Nanobody variants against a bacterial CENP-V/GFA domain

An arginine on a target helix, ringed by acidic nanobody residues, is the landmark of this site on a bacterial CENP-V/GFA domain-containing protein. All structures and binding effects here are computed estimates, untested by experiment.

Target: MLIEGRCHCGNISFSLRWEPDPEEIPARACDCSFCARHGGVWTSCPDGYLRVSVQDAALVSRYAFGTRTAEFHVCARCGVVPLVTSTIDGHGYAVVNVNVFEGVEPARLKHSAASFGEEEADVRLARRQRYWIRHVEFV

Starting nanobody: EVQLVESGGGVVQPGGSLRLSCAASGFTLSEDFNYWYRQAAGIERELIASILDDGSIHYVDSVKGRFTISRDNSENTMYLQMNSLRAEDTGLYYCAAFFADGSFIGMYWGQGTLVTVSS

Predicted structure:
Amino acid sequence: MLIEGRCHCGNISFSLRWEPDPEEIPARACDCSFCARHGGVWTSCPDGYLRVSVQDAALVSRYAFGTRTAEFHVCARCGVVPLVTSTIDGHGYAVVNVNVFEGVEPARLKHSAASFGEEEADVRLARRQRYWIRHVEFV
Amino acid sequence: EVQLVESGGGVVQPGGSLRLSCAASGFTLSEDFNYWYRQAAGIERELIASILDDGSIHYVDSVKGRFTISRDNSENTMYLQMNSLRAEDTGLYYCAAFFADGSFIGMYWGQGTLVTVSS
Repeated sequence: MLIEGRCHCGNISFSLRWEPDPEEIPARACDCSFCARHGGVWTSCPDGYLRVSVQDAALVSRYAFGTRTAEFHVCARCGVVPLVTSTIDGHGYAVVNVNVFEGVEPARLKHSAASFGEEEADVRLARRQRYWIRHVEFV
Repeated sequence: EVQLVESGGGVVQPGGSLRLSCAASGFTLSEDFNYWYRQAAGIERELIASILDDGSIHYVDSVKGRFTISRDNSENTMYLQMNSLRAEDTGLYYCAAFFADGSFIGMYWGQGTLVTVSS
């Protein structure tokens, strides 16, 4: 299954190859203070292939807080947050915001709450290595 | 159907002990990360303990040394042994787990079991 997404202005866009085809797409609503303010809802497939395109890199704000082990990619033009990345032992991992998906039926999304603010840093990184997208390319 | 069901909550005096259980059905707990959370009245749900798929265990400072998480893989059940209970441990206790099935990765929650610590 090929999923495309973009911020509102198109500066940050991606294609996600999700294999095998999912019957349902997990949509994890994060309750951290930043995600609660912008409504971030995240998904991932560890064996998926994520290709990220940026038209103007000067219009991407990389925001980090808390343990500062992840970066939110915020479009400085339109304010939309299409993805989060974490670099662990030199390898890039990602989750994508389901709210920026194009052409995905809402009924495919299976929403759940997510609350990881109290995880120690090593547990948090282990969780990302296990569950986040591990094939990430910026073009 | 994926389910998590907590049990073992109740009323206990300060300094007492309780053992909570979280029975899983529809998936195997030991293949994924498992968690205990608690929620006191008027407070956000907080993580208190985790047991990973490799069996490694982590606690938040407020429960370290008093609470013990464990998992019985033959019963597909996770436990929280709570000792030296204090009034501030009163709350609704939830188990949670990731579940991975091929490309699908969900986060599942139980309904909670109430623990009350009072004299």

Numbering runs sequentially along each chain, not by an antibody scheme. Mutations are always in the binder.

1. Q: His58 in CDR2 hydrogen-bonds to target Glu120 and touches Val123, while Gly106 in CDR3 grazes target Pro26. Could His58→Lys with Gly106→Tyr weaken the interaction? A: Yes, it is predicted to weaken greatly. No reliable complex emerges, so contacts cannot show which mutation is responsible. The starting design remains the running best.

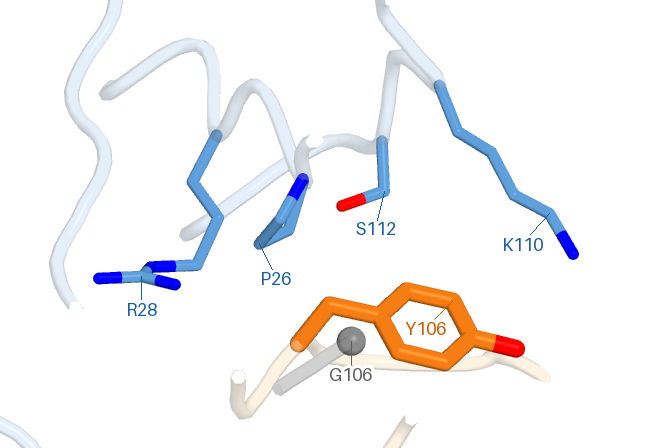
Gly106→Tyr overlaid on the starting pose, with the old residue gray, the new one orange, and target Pro26, Arg28, Lys110 and Ser112 blue. Dashes in these pictures mark polar contacts in a single prediction; only those that persist from model to model count as bonds in the text.

2. Q: In CDR3, Phe98 rests against target Phe116, Arg127 and Tyr131, while Ala100 has no steady partner. Is Phe98→Tyr with Ala100→Tyr bad news for binding? A: No, predicted binding rises, and both mutations are kept. Tyr98 has the same neighbors, while Tyr100 lies against target Pro46 and Asp47 and hydrogen-bonds to the latter. This new patch probably outweighs losses elsewhere, including binder Tyr35's bond to target Glu119.

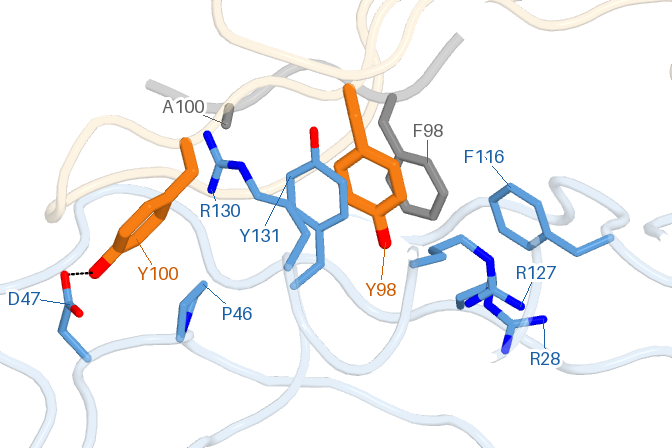
Phe98→Tyr and Ala100→Tyr with target Pro46, Asp47, Phe116, Arg127 and Tyr131.

3. Q: Asp32 in CDR1 bonds to target Arg130 and Tyr131. In CDR3, Phe99 has no steady contact, Phe104 touches target Glu24, and Gly106 grazes Pro26. What should Asp32→Glu, Phe99→Tyr, Phe104→Tyr and Gly106→Glu do to target engagement? A: Stronger engagement is predicted, and all four carry forward. Glu32 preserves the bonds, Tyr99 remains unengaged, Tyr104 adds target Pro26, and Glu106 forms a salt bridge with target Lys110. Binder Ser103 also gains hydrogen bonds to target Trp18 and Pro20. The added polar contacts plausibly help, though no mutation is isolated.

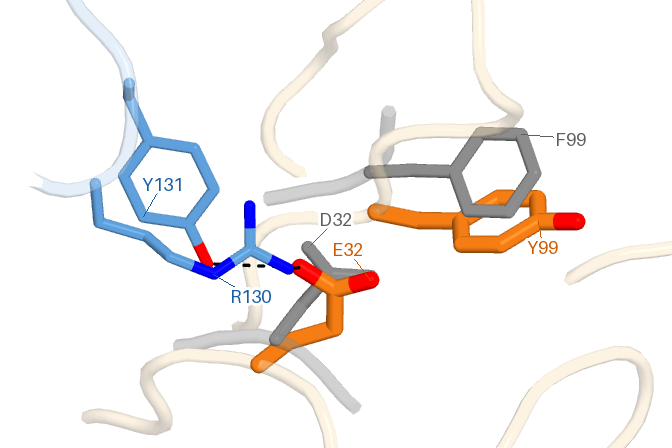
Asp32→Glu and Phe99→Tyr with target Arg130 and Tyr131.

4. Q: Phe33 in CDR1 nestles among target Ala126, Arg127, Arg130 and Tyr131, while Gly102 in CDR3 skims Glu19, Pro20 and Asp47. Does the Phe33→Leu, Gly102→Val variant retain less affinity than the running best? A: Yes, far less is predicted, and it is dropped. It finds no convincing placement. Leucine may cover the helix poorly, or valine may strain a loop that needs glycine's flexibility.

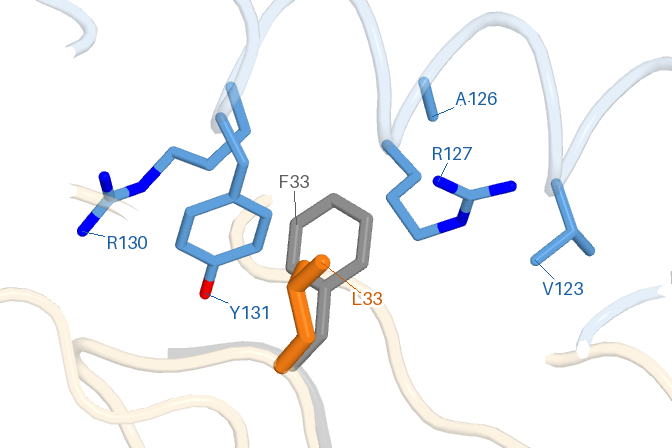
Phe33→Leu overlaid on the earlier pose, with target Ala126, Arg127, Arg130 and Tyr131.

5. Q: Glu32 bonds to target Arg130 and Tyr131, Tyr100 holds target Pro46 and Asp47, and Tyr98 and Met107 of CDR3 both touch target Phe116. Do Glu32→Asp, Tyr98→Phe, Tyr100→Ile and Met107→Glu tighten or loosen the modelled complex? A: They loosen it greatly and are discarded. The docking is too uncertain to interpret, but losing Tyr100's ring or placing a charge beside target Phe116 could be costly.

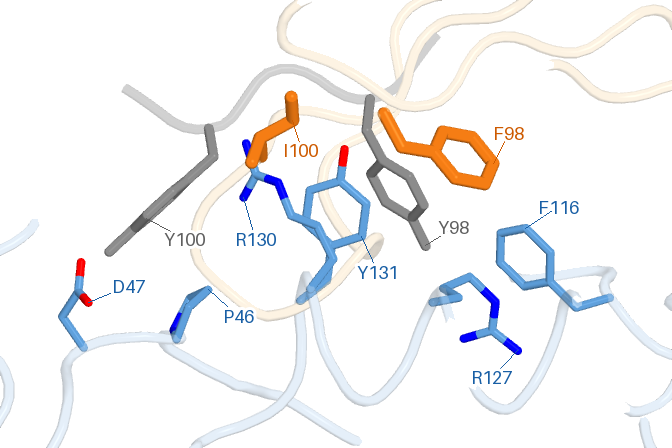
Tyr100→Ile and Tyr98→Phe overlaid on the earlier pose, with target Pro46, Asp47, Phe116 and Tyr131.

6. Q: Tyr35 in CDR1 brushes target Phe116, Glu119 and Arg127, while Tyr98 sits against Phe116, Arg127 and Tyr131. Is the Tyr35→Trp, Tyr98→Val variant expected to keep, gain or lose binding? A: It is expected to lose heavily and is set aside. No dependable structure results. Valine may leave a cavity, or tryptophan may crowd the interface.

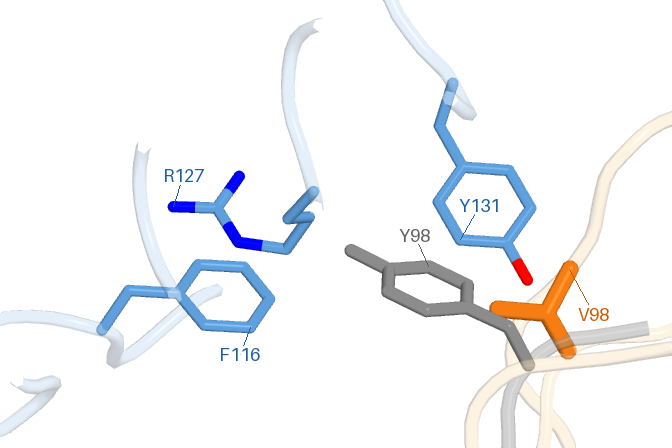
Tyr98→Val with target Phe116, Arg127 and Tyr131.

7. Q: In CDR3, Ser103 hydrogen-bonds to target Trp18 and the Pro20 backbone, and Ile105 touches target Tyr131. Could Ser103→Gly with Ile105→Val weaken the interaction? A: Yes, weaker binding is predicted, so the running best stands. Gly103 keeps only its backbone bond to target Trp18, while Val105 adds contact with target Pro46. Binder Tyr100 also stops packing against target Asp47. The missing serine hydroxyl is the likeliest cause.

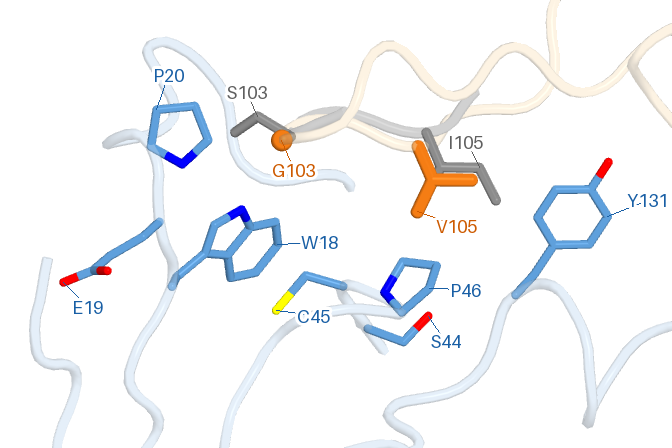
Ser103→Gly and Ile105→Val with target Trp18, Pro20, Pro46 and Tyr131.

8. Q: Glu31 in CDR1 meets target Arg130 through a backbone hydrogen bond, and Asp53 in CDR2 meets it through a salt bridge. Is Glu31→Val with Asp53→Asn bad news for binding? A: No, the prediction is about neutral, and the running best stays. Val31 keeps the backbone bond, while Asn53 merely touches the arginine, and binder Ser103 loses a bond to target Trp18. Asp53's charge seems dispensable, perhaps because binder Glu32 still pairs with the arginine.

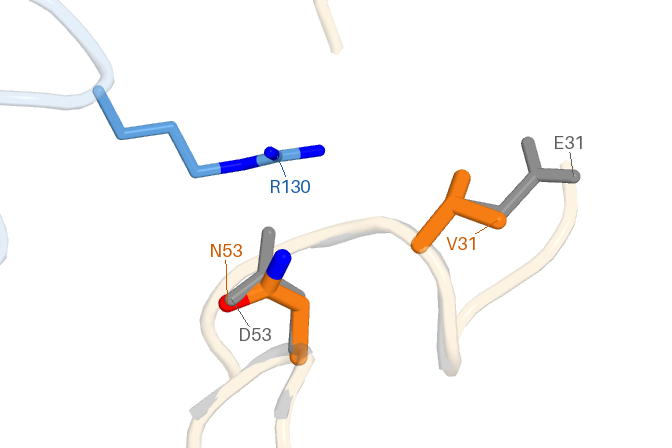
Glu31→Val and Asp53→Asn with target Arg130.

9. Q: Glu32 bonds to target Arg130 and Tyr131, and Tyr100 covers target Pro46 and Asp47. What should Glu32→Asp with Tyr100→Ile do to engagement? A: Much weaker engagement is predicted, and neither is kept. No trustworthy complex forms even though binder Tyr98 and Met107 are left intact this time. Isoleucine probably cannot replace tyrosine's reach and hydroxyl, and the shorter acid may add to the cost.

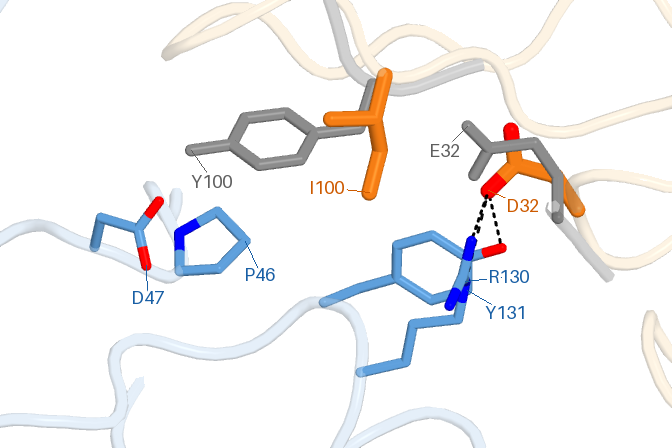
Tyr100→Ile and Glu32→Asp with target Pro46, Asp47, Arg130 and Tyr131.

10. Q: Glu32 and Asp53 each form a salt bridge with target Arg130. Does the Glu32→Asp, Asp53→Asn variant retain less affinity than the running best? A: Yes, its predicted affinity is lower, and it is dropped. Asp32 keeps its bonds, Asn53 loses the bridge, and binder Ser103 again loses a bond to target Trp18. Since variant 8 tolerates Asn53, the shorter acid at 32 is the suspect, though its contacts do not explain why.

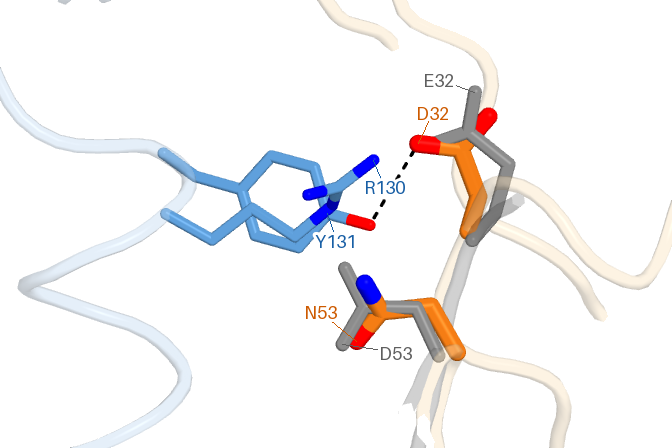
Glu32→Asp and Asp53→Asn with target Arg130 and Tyr131.

11. Q: Tyr100 hydrogen-bonds to target Asp47, and Ser103 to target Trp18 and Pro20. Do Tyr100→His and Ser103→Ile tighten or loosen the modelled complex? A: They loosen it severely and are discarded. The binder's position becomes uncertain. Histidine may fall short of its partner, while isoleucine puts nonpolar bulk where a hydroxyl fits.

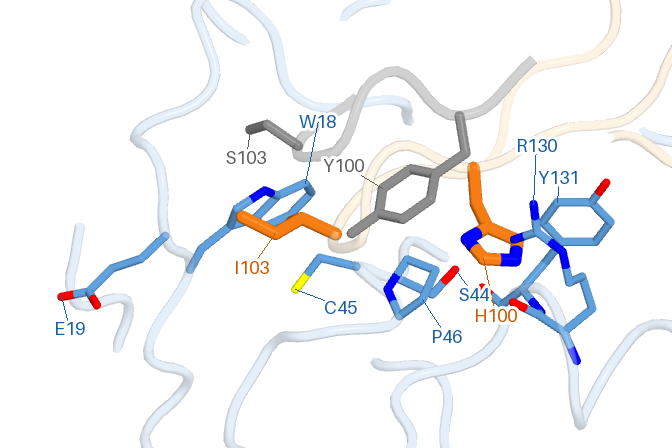
Ser103→Ile and Tyr100→His overlaid on the earlier pose, with target Trp18, Glu19, Pro46 and Tyr131.

12. Q: Glu31's backbone bonds to target Arg130, and Ile105 leans on target Tyr131. Is the Glu31→Asp, Ile105→Val variant expected to keep, gain or lose binding? A: It is expected to gain, and becomes the running best. Asp31 keeps the backbone bond. Val105 touches target Pro46 and Tyr131, and its backbone bonds to target Arg28. The smaller side chain may let the loop settle closer, a benefit perhaps masked by losing serine in variant 7, though Asp31 could also contribute.

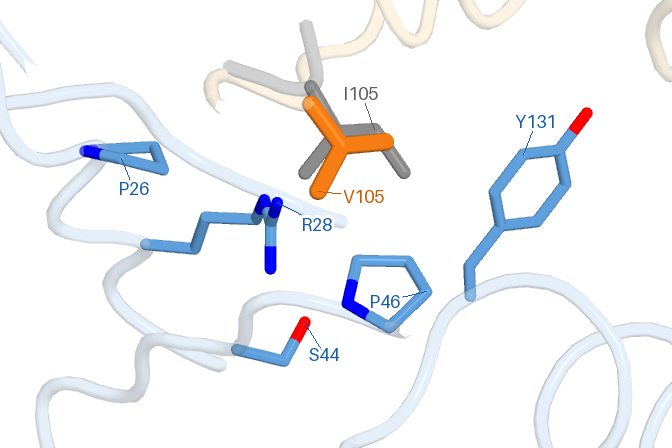
Ile105→Val with target Arg28, Pro46 and Tyr131.

13. Q: Glu32 holds target Arg130 and Tyr131, while Tyr104 lies along target Glu24, Ile25 and Pro26. Could Glu32→Gly with Tyr104→Trp weaken the interaction? A: Yes, a large loss is predicted, and neither is kept. No credible binding mode appears. Glycine cannot make the salt bridge, and tryptophan may be too bulky.

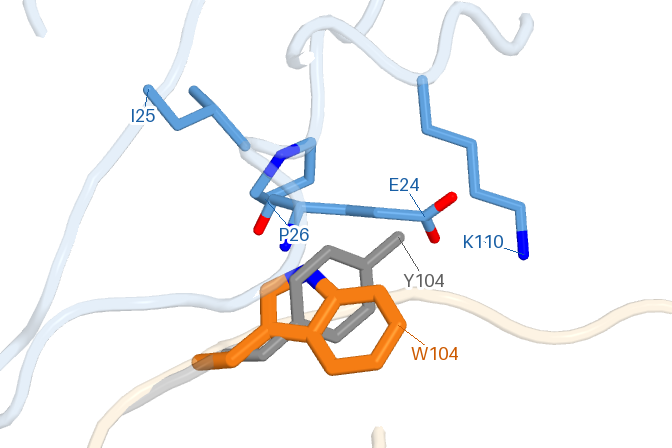
Tyr104→Trp with target Glu24, Ile25, Pro26 and Lys110.

14. Q: Phe33, Tyr98 and Val105 all press against target Tyr131, and Gly102 skims target Glu19, Pro20 and Asp47. Are Phe33→Glu, Tyr98→Val, Gly102→Leu and Val105→Tyr bad news for binding? A: Yes, predicted binding suffers badly, and the variant is dropped. It yields no reliable complex. Removing aromatic packing while enlarging small loop residues probably spoils the fit, but the effects cannot be separated.

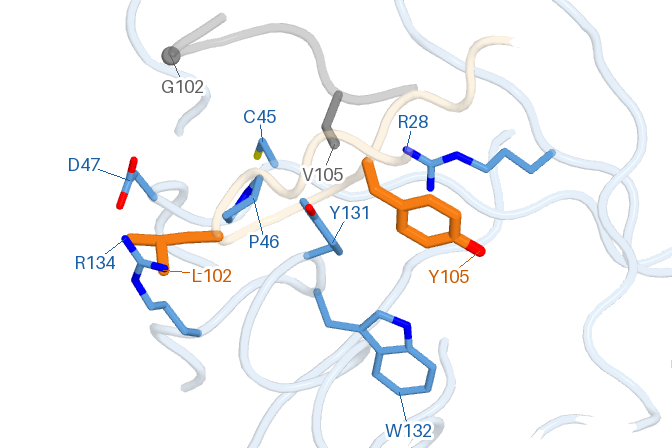
Val105→Tyr and Gly102→Leu overlaid on the earlier pose, with target Arg28, Pro46, Asp47 and Tyr131.

15. Q: Asp31's backbone bonds to target Arg130, and Tyr100 engages target Pro46 and Asp47. What should Asp31→Glu with Tyr100→Leu do to engagement? A: Far weaker engagement is predicted, so the running best stands. Glu31 keeps its bond, while Leu100 touches target Pro46 but loses Asp47 entirely. That loss probably dominates, consistent with the other replacements of Tyr100.

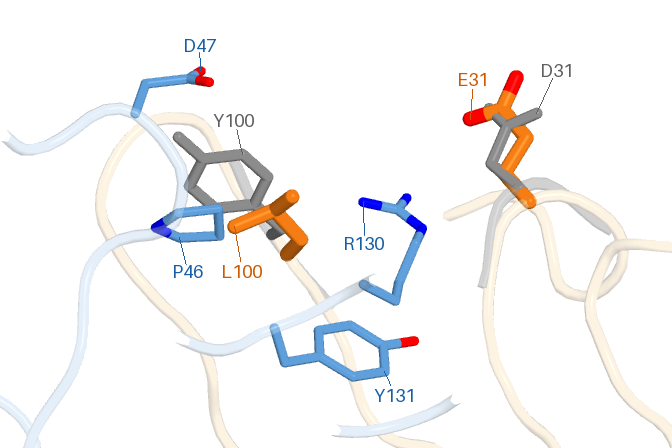
Tyr100→Leu and Asp31→Glu with target Pro46, Asp47 and Arg130.

16. Q: Glu32 bonds to target Arg130 and Tyr131, and Val105 contacts target Arg28, Pro46 and Tyr131. Do Glu32→Gln and Val105→Met tighten or loosen the modelled complex? A: They loosen it greatly and are discarded. Each new residue retains only target Tyr131, and binder Ser103 and Glu106 lose hydrogen bonds, although Glu106 regains its bridge to target Lys110. Neutral glutamine forfeits a salt bridge, and the longer methionine may displace the loop.

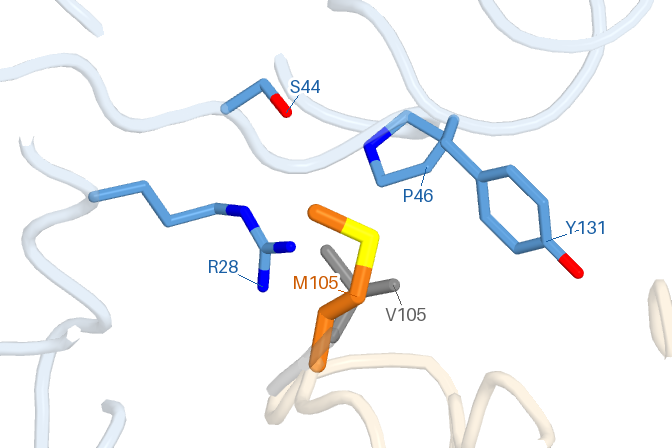
Val105→Met with target Arg28, Ser44, Pro46 and Tyr131.

The overall best is variant 12, predicted to bind far better than the start. It carries Glu31→Asp, Asp32→Glu, Phe98→Tyr, Phe99→Tyr, Ala100→Tyr, Phe104→Tyr, Ile105→Val and Gly106→Glu.

Final nanobody: EVQLVESGGGVVQPGGSLRLSCAASGFTLSDEFNYWYRQAAGIERELIASILDDGSIHYVDSVKGRFTISRDNSENTMYLQMNSLRAEDTGLYYCAAYYYDGSYVEMYWGQGTLVTVSS

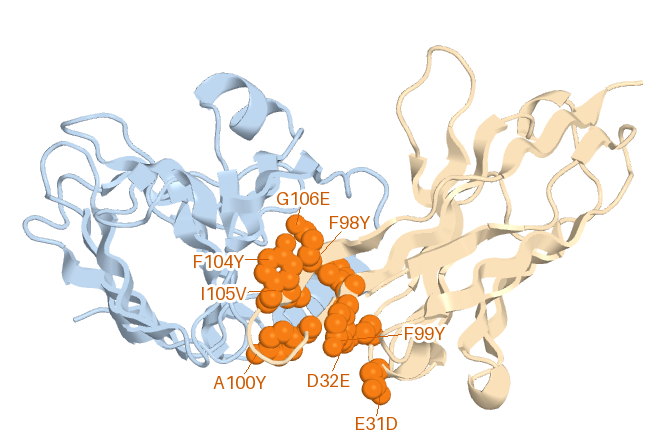
The final complex, with the target pale blue, the binder pale orange and the mutated side chains as orange spheres.

The predictions favor aromatic rings at binder positions 33 and 98 against the target helix bearing Arg127 and Tyr131, with glutamate at 32 pairing with target Arg130. Along CDR3 they favor tyrosine at 100 for target Pro46 and Asp47, serine at 103 for Trp18 and Pro20, tyrosine at 104 along Glu24 to Pro26, compact valine at 105 between Pro46 and Tyr131, and an acid at 106 near target Arg28 and Lys110. Binder His58 and Lys64 retain their polar contacts with target Glu120, while positions 31 and 53 appear more forgiving.

Because every variant combines mutations, these preferences are inferences. The predictions disfavor shortening or neutralizing binder Glu32, removing the rings at 33 and 98, replacing Tyr100 or Ser103, and adding bulk at 102, 104 or 105.